Mutations in a nanobody designed against an ASCH domain-containing protein

The starting design was a nanobody (VHH) modelled on an ASCH domain-containing protein from Actinomycetes, with its CDR3 loop lying across strand, loop and helix residues. All structures and outcomes were computed rather than measured, so even plausible effects on binding remain predictions.

Target sequence: MQDLSDTPSGRELNTRKPYLRLISEGTKTVDVRVGSPGVRTIAAGQDLTFVAGTQSVRTRVKRVSEYASFEAMLDREESHAIGGSLCSSRGQLLAVIRSIFPADQERLGVLAIEIERI

Starting nanobody: QVQLVESGGGSVQPGGSLRLSCVVSGYTSSISVTGWFRQVPGKGLEWVSGIIRSSGNTYYADSVKGRFTISQDNAKNTVYLQMNSLKPEDTAMYYCAASLGRIGYDDGVAYWGKGTQVTVSS

Computed backbone of the complex, before any changes:
């Protein structure tokens, strides 16, 4: 009976099926994005739903941390929390992140979004 | 295509006020969030504020809370940034930017205006 915690403005993020599974299993607890206007509205305490195709996982945002670069972020965040068994080494994870985000998107800022499944 | 055009910049003394406007044209119904960024020469891009088009919910960087107010007039496709109690450190080029609906890796790219200069000096 927790209707007071519901917000009509919950955010949705697209992800890929392997990462959605890691979120569902609780091994991926940090999601990495660049700081577009939309991502910048994500804040601790809010609901955040990850979507891959027809599947989704609801989470609660625990923390949003900002970094100047992907490398600065990887100095502070645990690679396993971001990539689990798929991309757990720093070098592999950095290469995957740079392949996902278009050129120059890093200049928007790098956000590490810590999540817990709900 | 979506276009964003900023206006309202200028020079003011410390403690002064300015109101920036961002007029949005094109497929405006596709925009989910409009925000402001600023850049001081020789420094990186700093997020300032954002507003969710559908709900009107507002968001602010800590550095501007209590001094800046973002608002929108959706009938005019315009987003405003009211800047009060301006300080020299607010001197920057201010850019309006927008995100589309559901945010993904391949569709989270911001649309940018050309910027408007704000200068705060005594």

Numbering is sequential along each chain, not by an antibody scheme, and residues are the nanobody's unless assigned to the target. In CDR3, S99 hydrogen-bonded to the backbone of target G38, R102 formed a salt bridge with target E12, I103 paired backbones with target N14, and Y105 lay against target R33, I100 and F101. V33 in CDR1 and I52 and Y59 in CDR2 met target T41, while framework residues F37, W47 and W112 touched target P37, R40 and L108, respectively.

The first variant, V33I, enlarged a side chain resting on target P37, G38 and T41. It underperformed the starting design in silico. I33 no longer reached target T41, and S99 lost its hydrogen bond, suggesting that even one extra carbon disturbed the local fit.

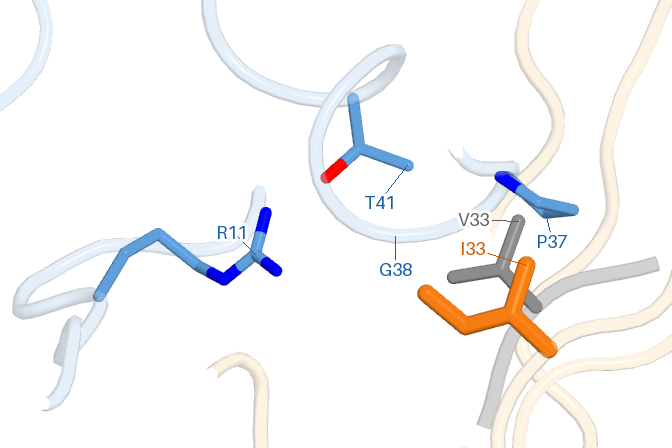
V33I beside target P37, G38 and T41, with the old side chain gray, the new one orange and target residues blue. Only one of the repeated predictions is pictured each time, with dashes for its possible hydrogen bonds; the text goes by what most predictions agree on, which may be fewer bonds.

S32I, A98G and I103Y were tried together. S32 in CDR1 had no stable contact, A98 in CDR3 grazed target P37, and I103 lay against target L13, G38 and V39. The combination was computed to be strongly unfavorable. The nanobody shifted, bringing I32 onto target D3 and L4 and Y103 onto target L4, L13 and G38. Losing the hydrogen bonds to target N14 and G38 probably mattered, though no single mutation could be blamed.

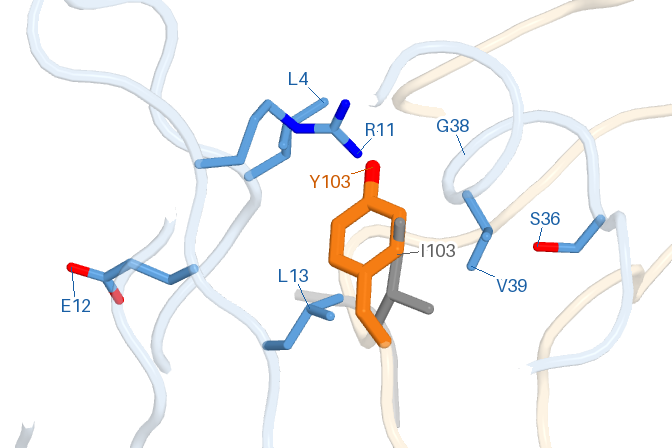
I103Y with target L4, L13, G38 and V39.

Y59I, S99G and Y105V shrank three side chains: Y59 touched target T41, S99 engaged target P37 and G38, and Y105 covered target R33, I100 and F101. This variant was expected to be a much weaker binder. It had no reliable placement on the target. Removing two aromatic rings and the serine hydroxyl may have stripped away too much of the interface.

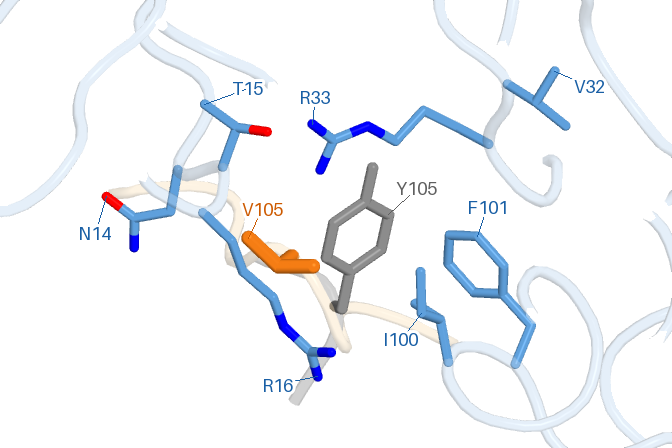
Y105V with target R33, I100 and F101.

Another variant combined I52E, I103V and V109P. I52 had touched target T41, I103 target L13, G38 and V39, and V109 in CDR3 target Q105. The modelled interaction was about unchanged, and the starting design was kept. E52 formed a salt bridge with target R11, V103 kept its backbone bond but lost target V39, and P109 made no lasting contact. Gains and losses may have cancelled.

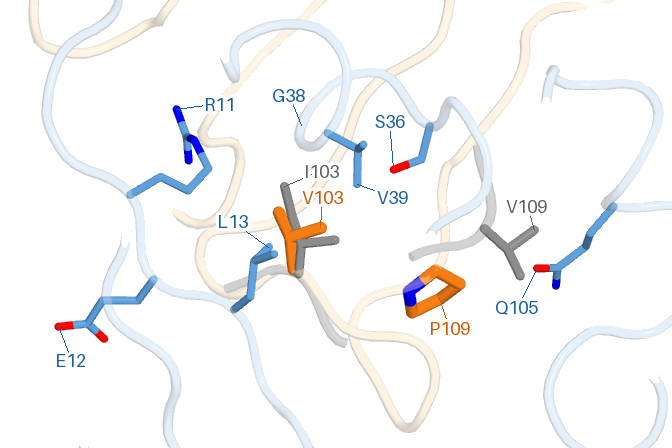
I103V and V109P with target L13, G38, V39 and Q105.

S99Y put an aromatic ring in place of the serine that touched target P37 and bonded to target G38. It was predicted to destabilize the complex severely. No dependable binding geometry emerged, plausibly because tyrosine could not fit where a short side chain had approached the target backbone.

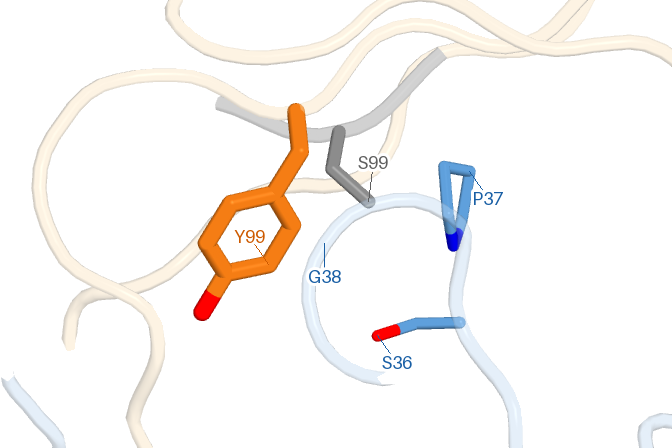
S99Y with target S36, P37 and G38.

A98L, S99L and Y105W enlarged two residues beside target P37 and the ring lying on target R33, I100 and F101. The modelled interaction became far weaker, and the nanobody could not be placed with certainty. Crowding at position 99 would agree with S99Y, but the three effects were not separable.

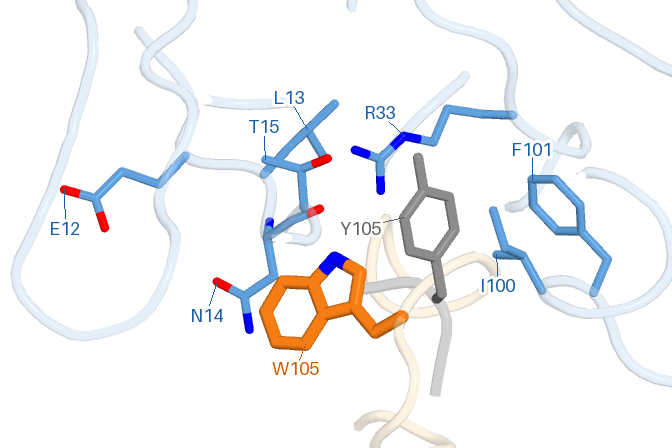
Y105W with target T15, R33, I100 and F101.

V33W replaced the valine against target P37, G38 and T41 with tryptophan. It underperformed in silico by a wide margin and yielded no trustworthy pose. Together with V33I, this suggested a confined space in which the penalty grew with side-chain size.

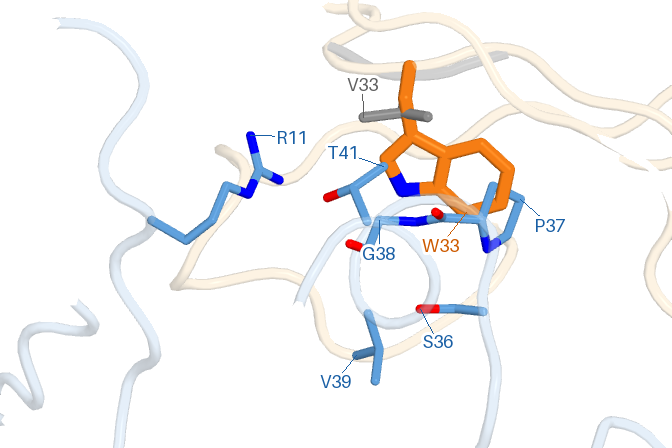
V33W laid onto the earlier design's pose, with target P37, G38 and T41.

I52D exchanged the hydrophobic residue on target T41 for a short acidic one. The mutation was computed to be favorable, and this variant became the best design so far. D52 formed a salt bridge with target R11, and F37 gained contact with target L108. A polar group probably suited this spot beside an arginine and a threonine better than isoleucine did.

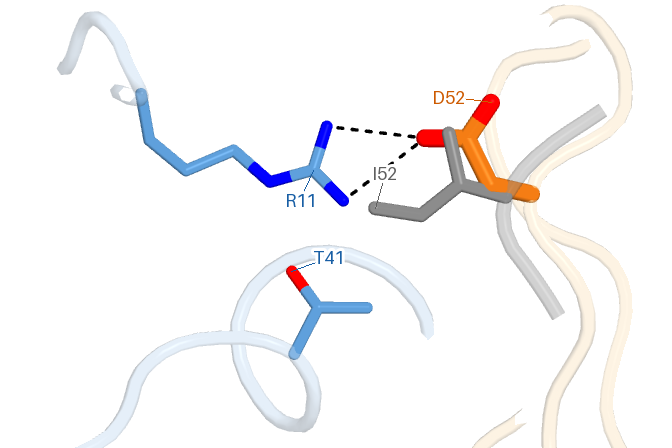
I52D with target R11 and T41.

With D52 carried forward, G104Y added a ring to a CDR3 glycine that only brushed target N14 and R33. The variant was expected to bind more weakly than the best design so far. Y104 settled against target N14, but R102 lost its packing there and I103 lost target G38. The ring apparently gained its contact at its neighbors' expense.

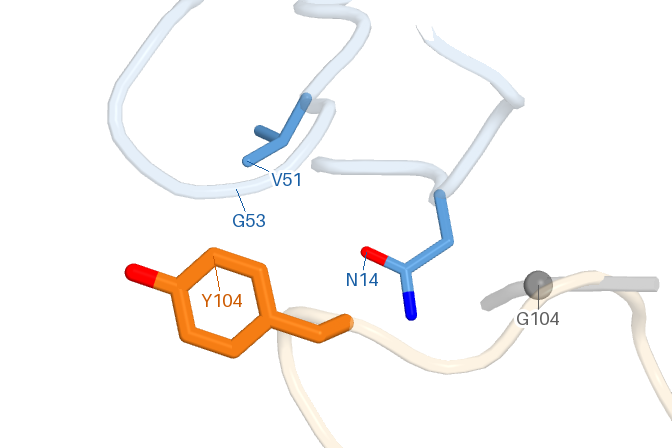
G104Y with target N14, V51 and G53, the old binder laid onto the new pose.

V33A trimmed the valine touching target P37, G38 and T41. The computed effect was neutral, and the mutation was not kept. A33 touched only target P37, while Y59 gained hydrogen bonds to target Q46 and the target T41 backbone, and R102 reached target V51. Position 33 seemed to tolerate losing volume more readily than gaining it.

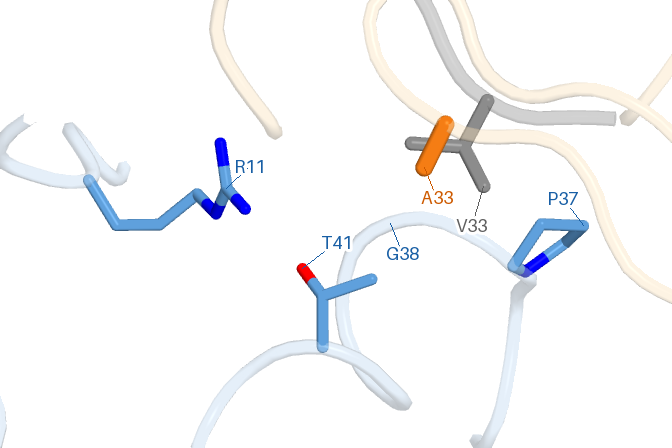
V33A with target P37, G38 and T41.

G108Q gave a side chain to a CDR3 glycine in marginal contact with target V34, S36, Q105 and L108. Predicted binding stayed about level, so glycine remained. Q108 merely skimmed target V34, F101 and Q105, apparently finding no firm partner for its amide.

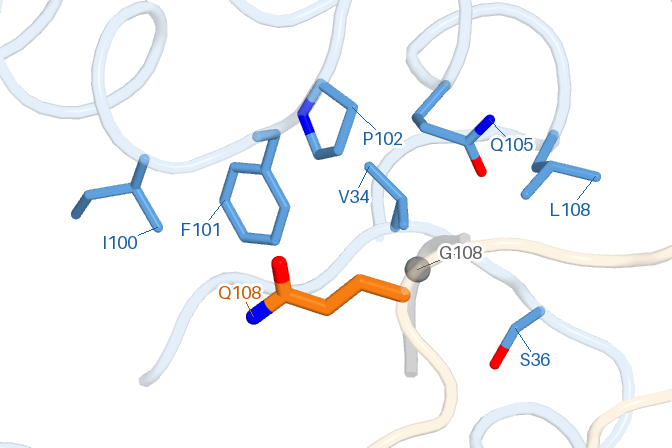
G108Q with target V34, F101 and Q105.

Y59N replaced the CDR2 ring resting on target T41 with a small amide. The modelled interaction weakened. N59 made only glancing contact with target R40 and T41, suggesting that this position needed the reach and surface of tyrosine.

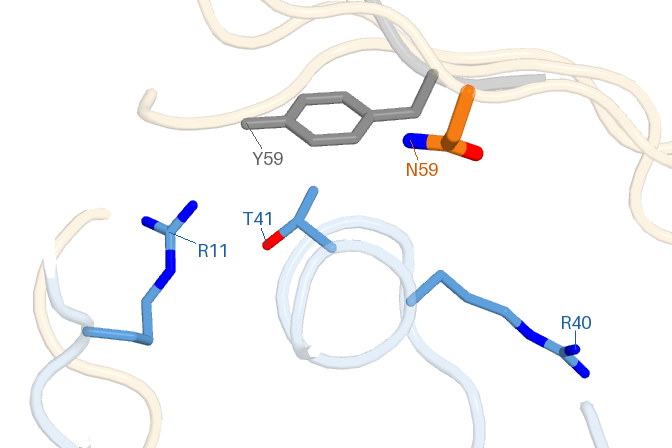
Y59N with target R40 and T41.

S32N, V33A and A110I were then combined. S32 lacked a regular partner, V33 met target P37, G38 and T41, and A110 in CDR3 by now only grazed target P37 and Q105. The variant outperformed the best design so far in silico, and all three mutations were carried forward. N32 contacted target R11, A33 retained target P37, and I110 lay against target S36 and P37. Y59 again gained its two hydrogen bonds, but these had accompanied a neutral result with V33A alone. The benefit therefore probably involved the added contact from N32, I110 or both.

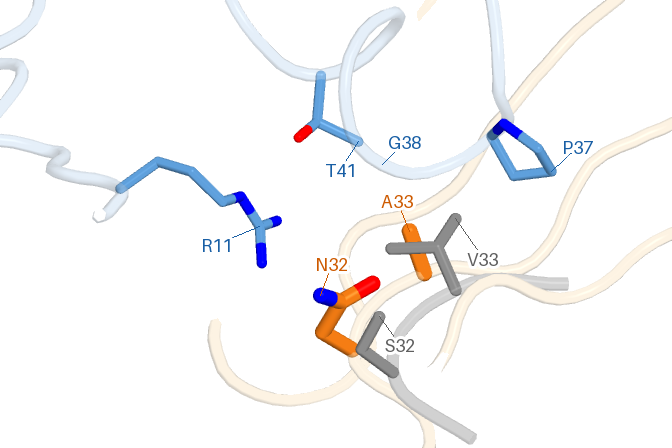
V33A and S32N with target R11, P37, G38 and T41.

S99D, R102I and Y105E made CDR3 more acidic. At this stage S99 engaged target P37 and G38, R102 target E12, N14 and V51, and Y105 target T15, R16, R33, I100 and F101. The set was predicted to destabilize the complex greatly. D99 kept the bond to target G38 and added one to target S36, but I102 had no persistent contact, and E105 made only a backbone bond to target N14. G104 also bonded to that asparagine, while I103 lost its pairing with it. The lost salt bridge and aromatic packing likely outweighed the new bonds.

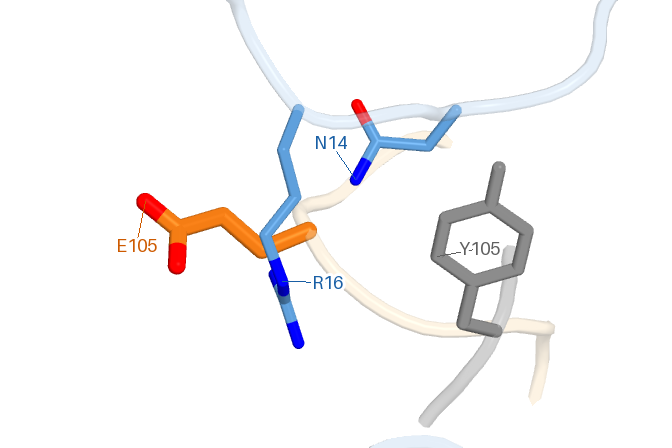
Y105E with target N14 and R16, the old binder laid onto the new pose.

R102H changed only the arginine, which formed a salt bridge with target E12, bonded to target N14 and touched target V51. It was computed to be unfavorable. H102 touched and hydrogen-bonded to target E12 alone. New contacts from G104 to target R33 and D107 to target S36 apparently did not make up for a shorter, mostly uncharged side chain.

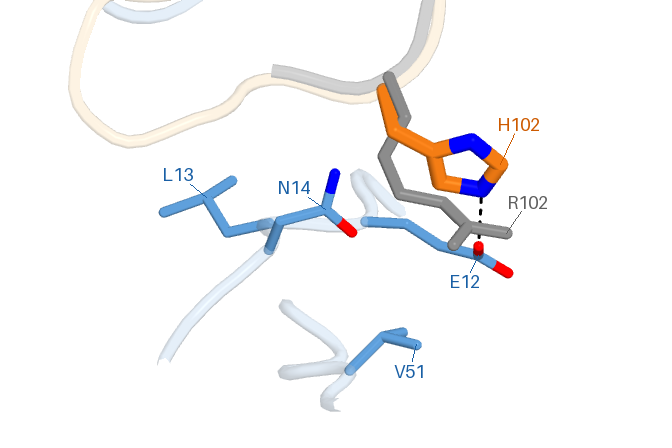
R102H with target E12, N14 and V51.

V109E placed an acid at a CDR3 position that no longer had a consistent target contact. It was predicted to stabilize the complex and was carried forward. E109 had no steady partner either, although R102 gained contact with target L13 and D107 with target Q105. Direct contacts did not explain the gain; an effect on loop conformation was one possibility.

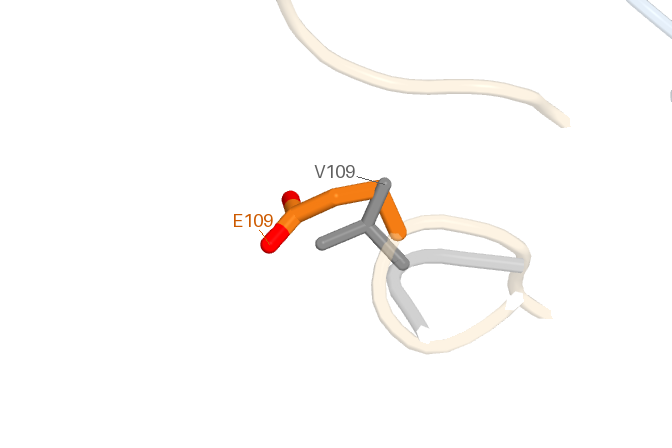
V109E, with no target residue close enough to be drawn.

D52N removed the charge from the aspartate that paired with target R11 and touched target T41. The variant performed about equally in silico, and D52 stayed. N52 kept the threonine contact without the salt bridge, suggesting that the earlier benefit of I52D owed more to a small polar side chain than to charge.

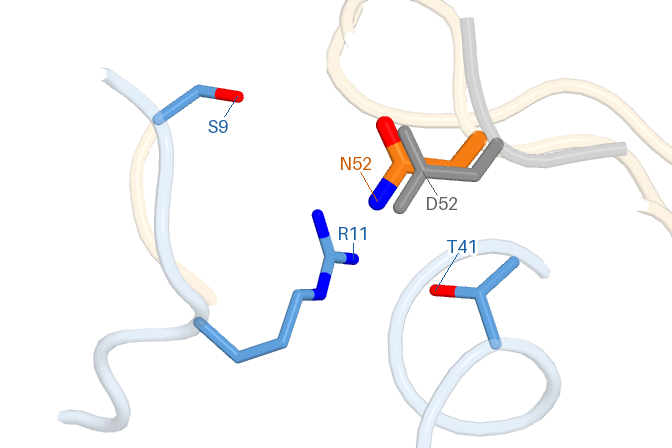
D52N with target S9, R11 and T41.

R102L substituted a hydrophobic residue for the arginine spanning target E12, L13, N14 and V51. The result was expected to be a weaker binder. L102 still touched target E12 and N14 but formed neither the salt bridge nor the hydrogen bond. As with histidine, arginine's length and charged tip appeared hard to replace.

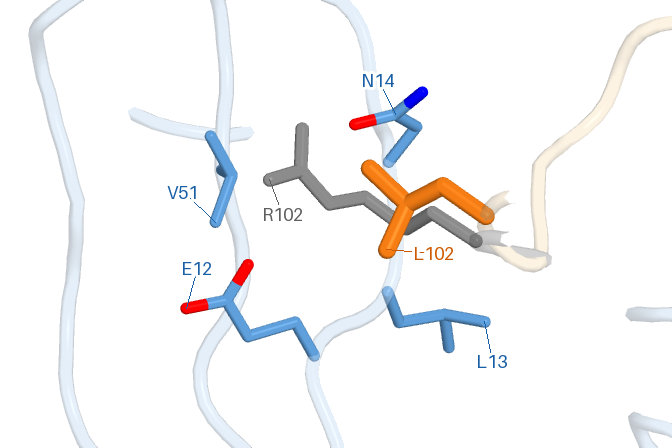
R102L with target E12, L13, N14 and V51.

The best design overall carried S32N, V33A, I52D, V109E and A110I. It far outperformed the starting design in silico, and its interface was predicted with confidence.

Final nanobody: QVQLVESGGGSVQPGGSLRLSCVVSGYTSSINATGWFRQVPGKGLEWVSGIDRSSGNTYYADSVKGRFTISQDNAKNTVYLQMNSLKPEDTAMYYCAASLGRIGYDDGEIYWGKGTQVTVSS

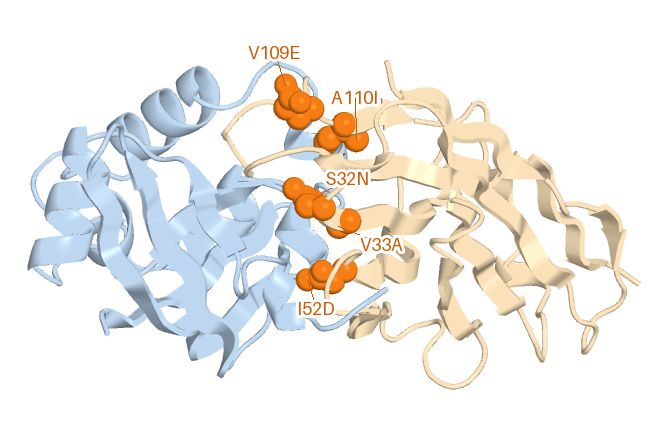
The whole final complex, with the target pale blue, the binder pale orange and side chains that differ from the start as orange spheres.

The predictions favored an interface carried mainly by CDR3: a small serine at 99 bonding to the backbone of target G38, arginine at 102 engaging target E12 and N14, an aliphatic residue at 103 pairing backbones with target N14, and tyrosine at 105 covering target T15, R16, R33, I100 and F101. The preferences at 103 and 105 were less certain because neither was mutated alone. Around this core, the models favored alanine or valine at 33, a short polar residue at 52 and tyrosine at 59, near target P37 and T41. Asparagine at 32 and isoleucine at 110 were supported only in combination, and glutamate at 109 was favored without a direct contact. The predictions argued against adding bulk at 33, 99 or 104, shortening 59 or 102, and trading hydrogen bonds to the target backbone for new hydrophobic contacts.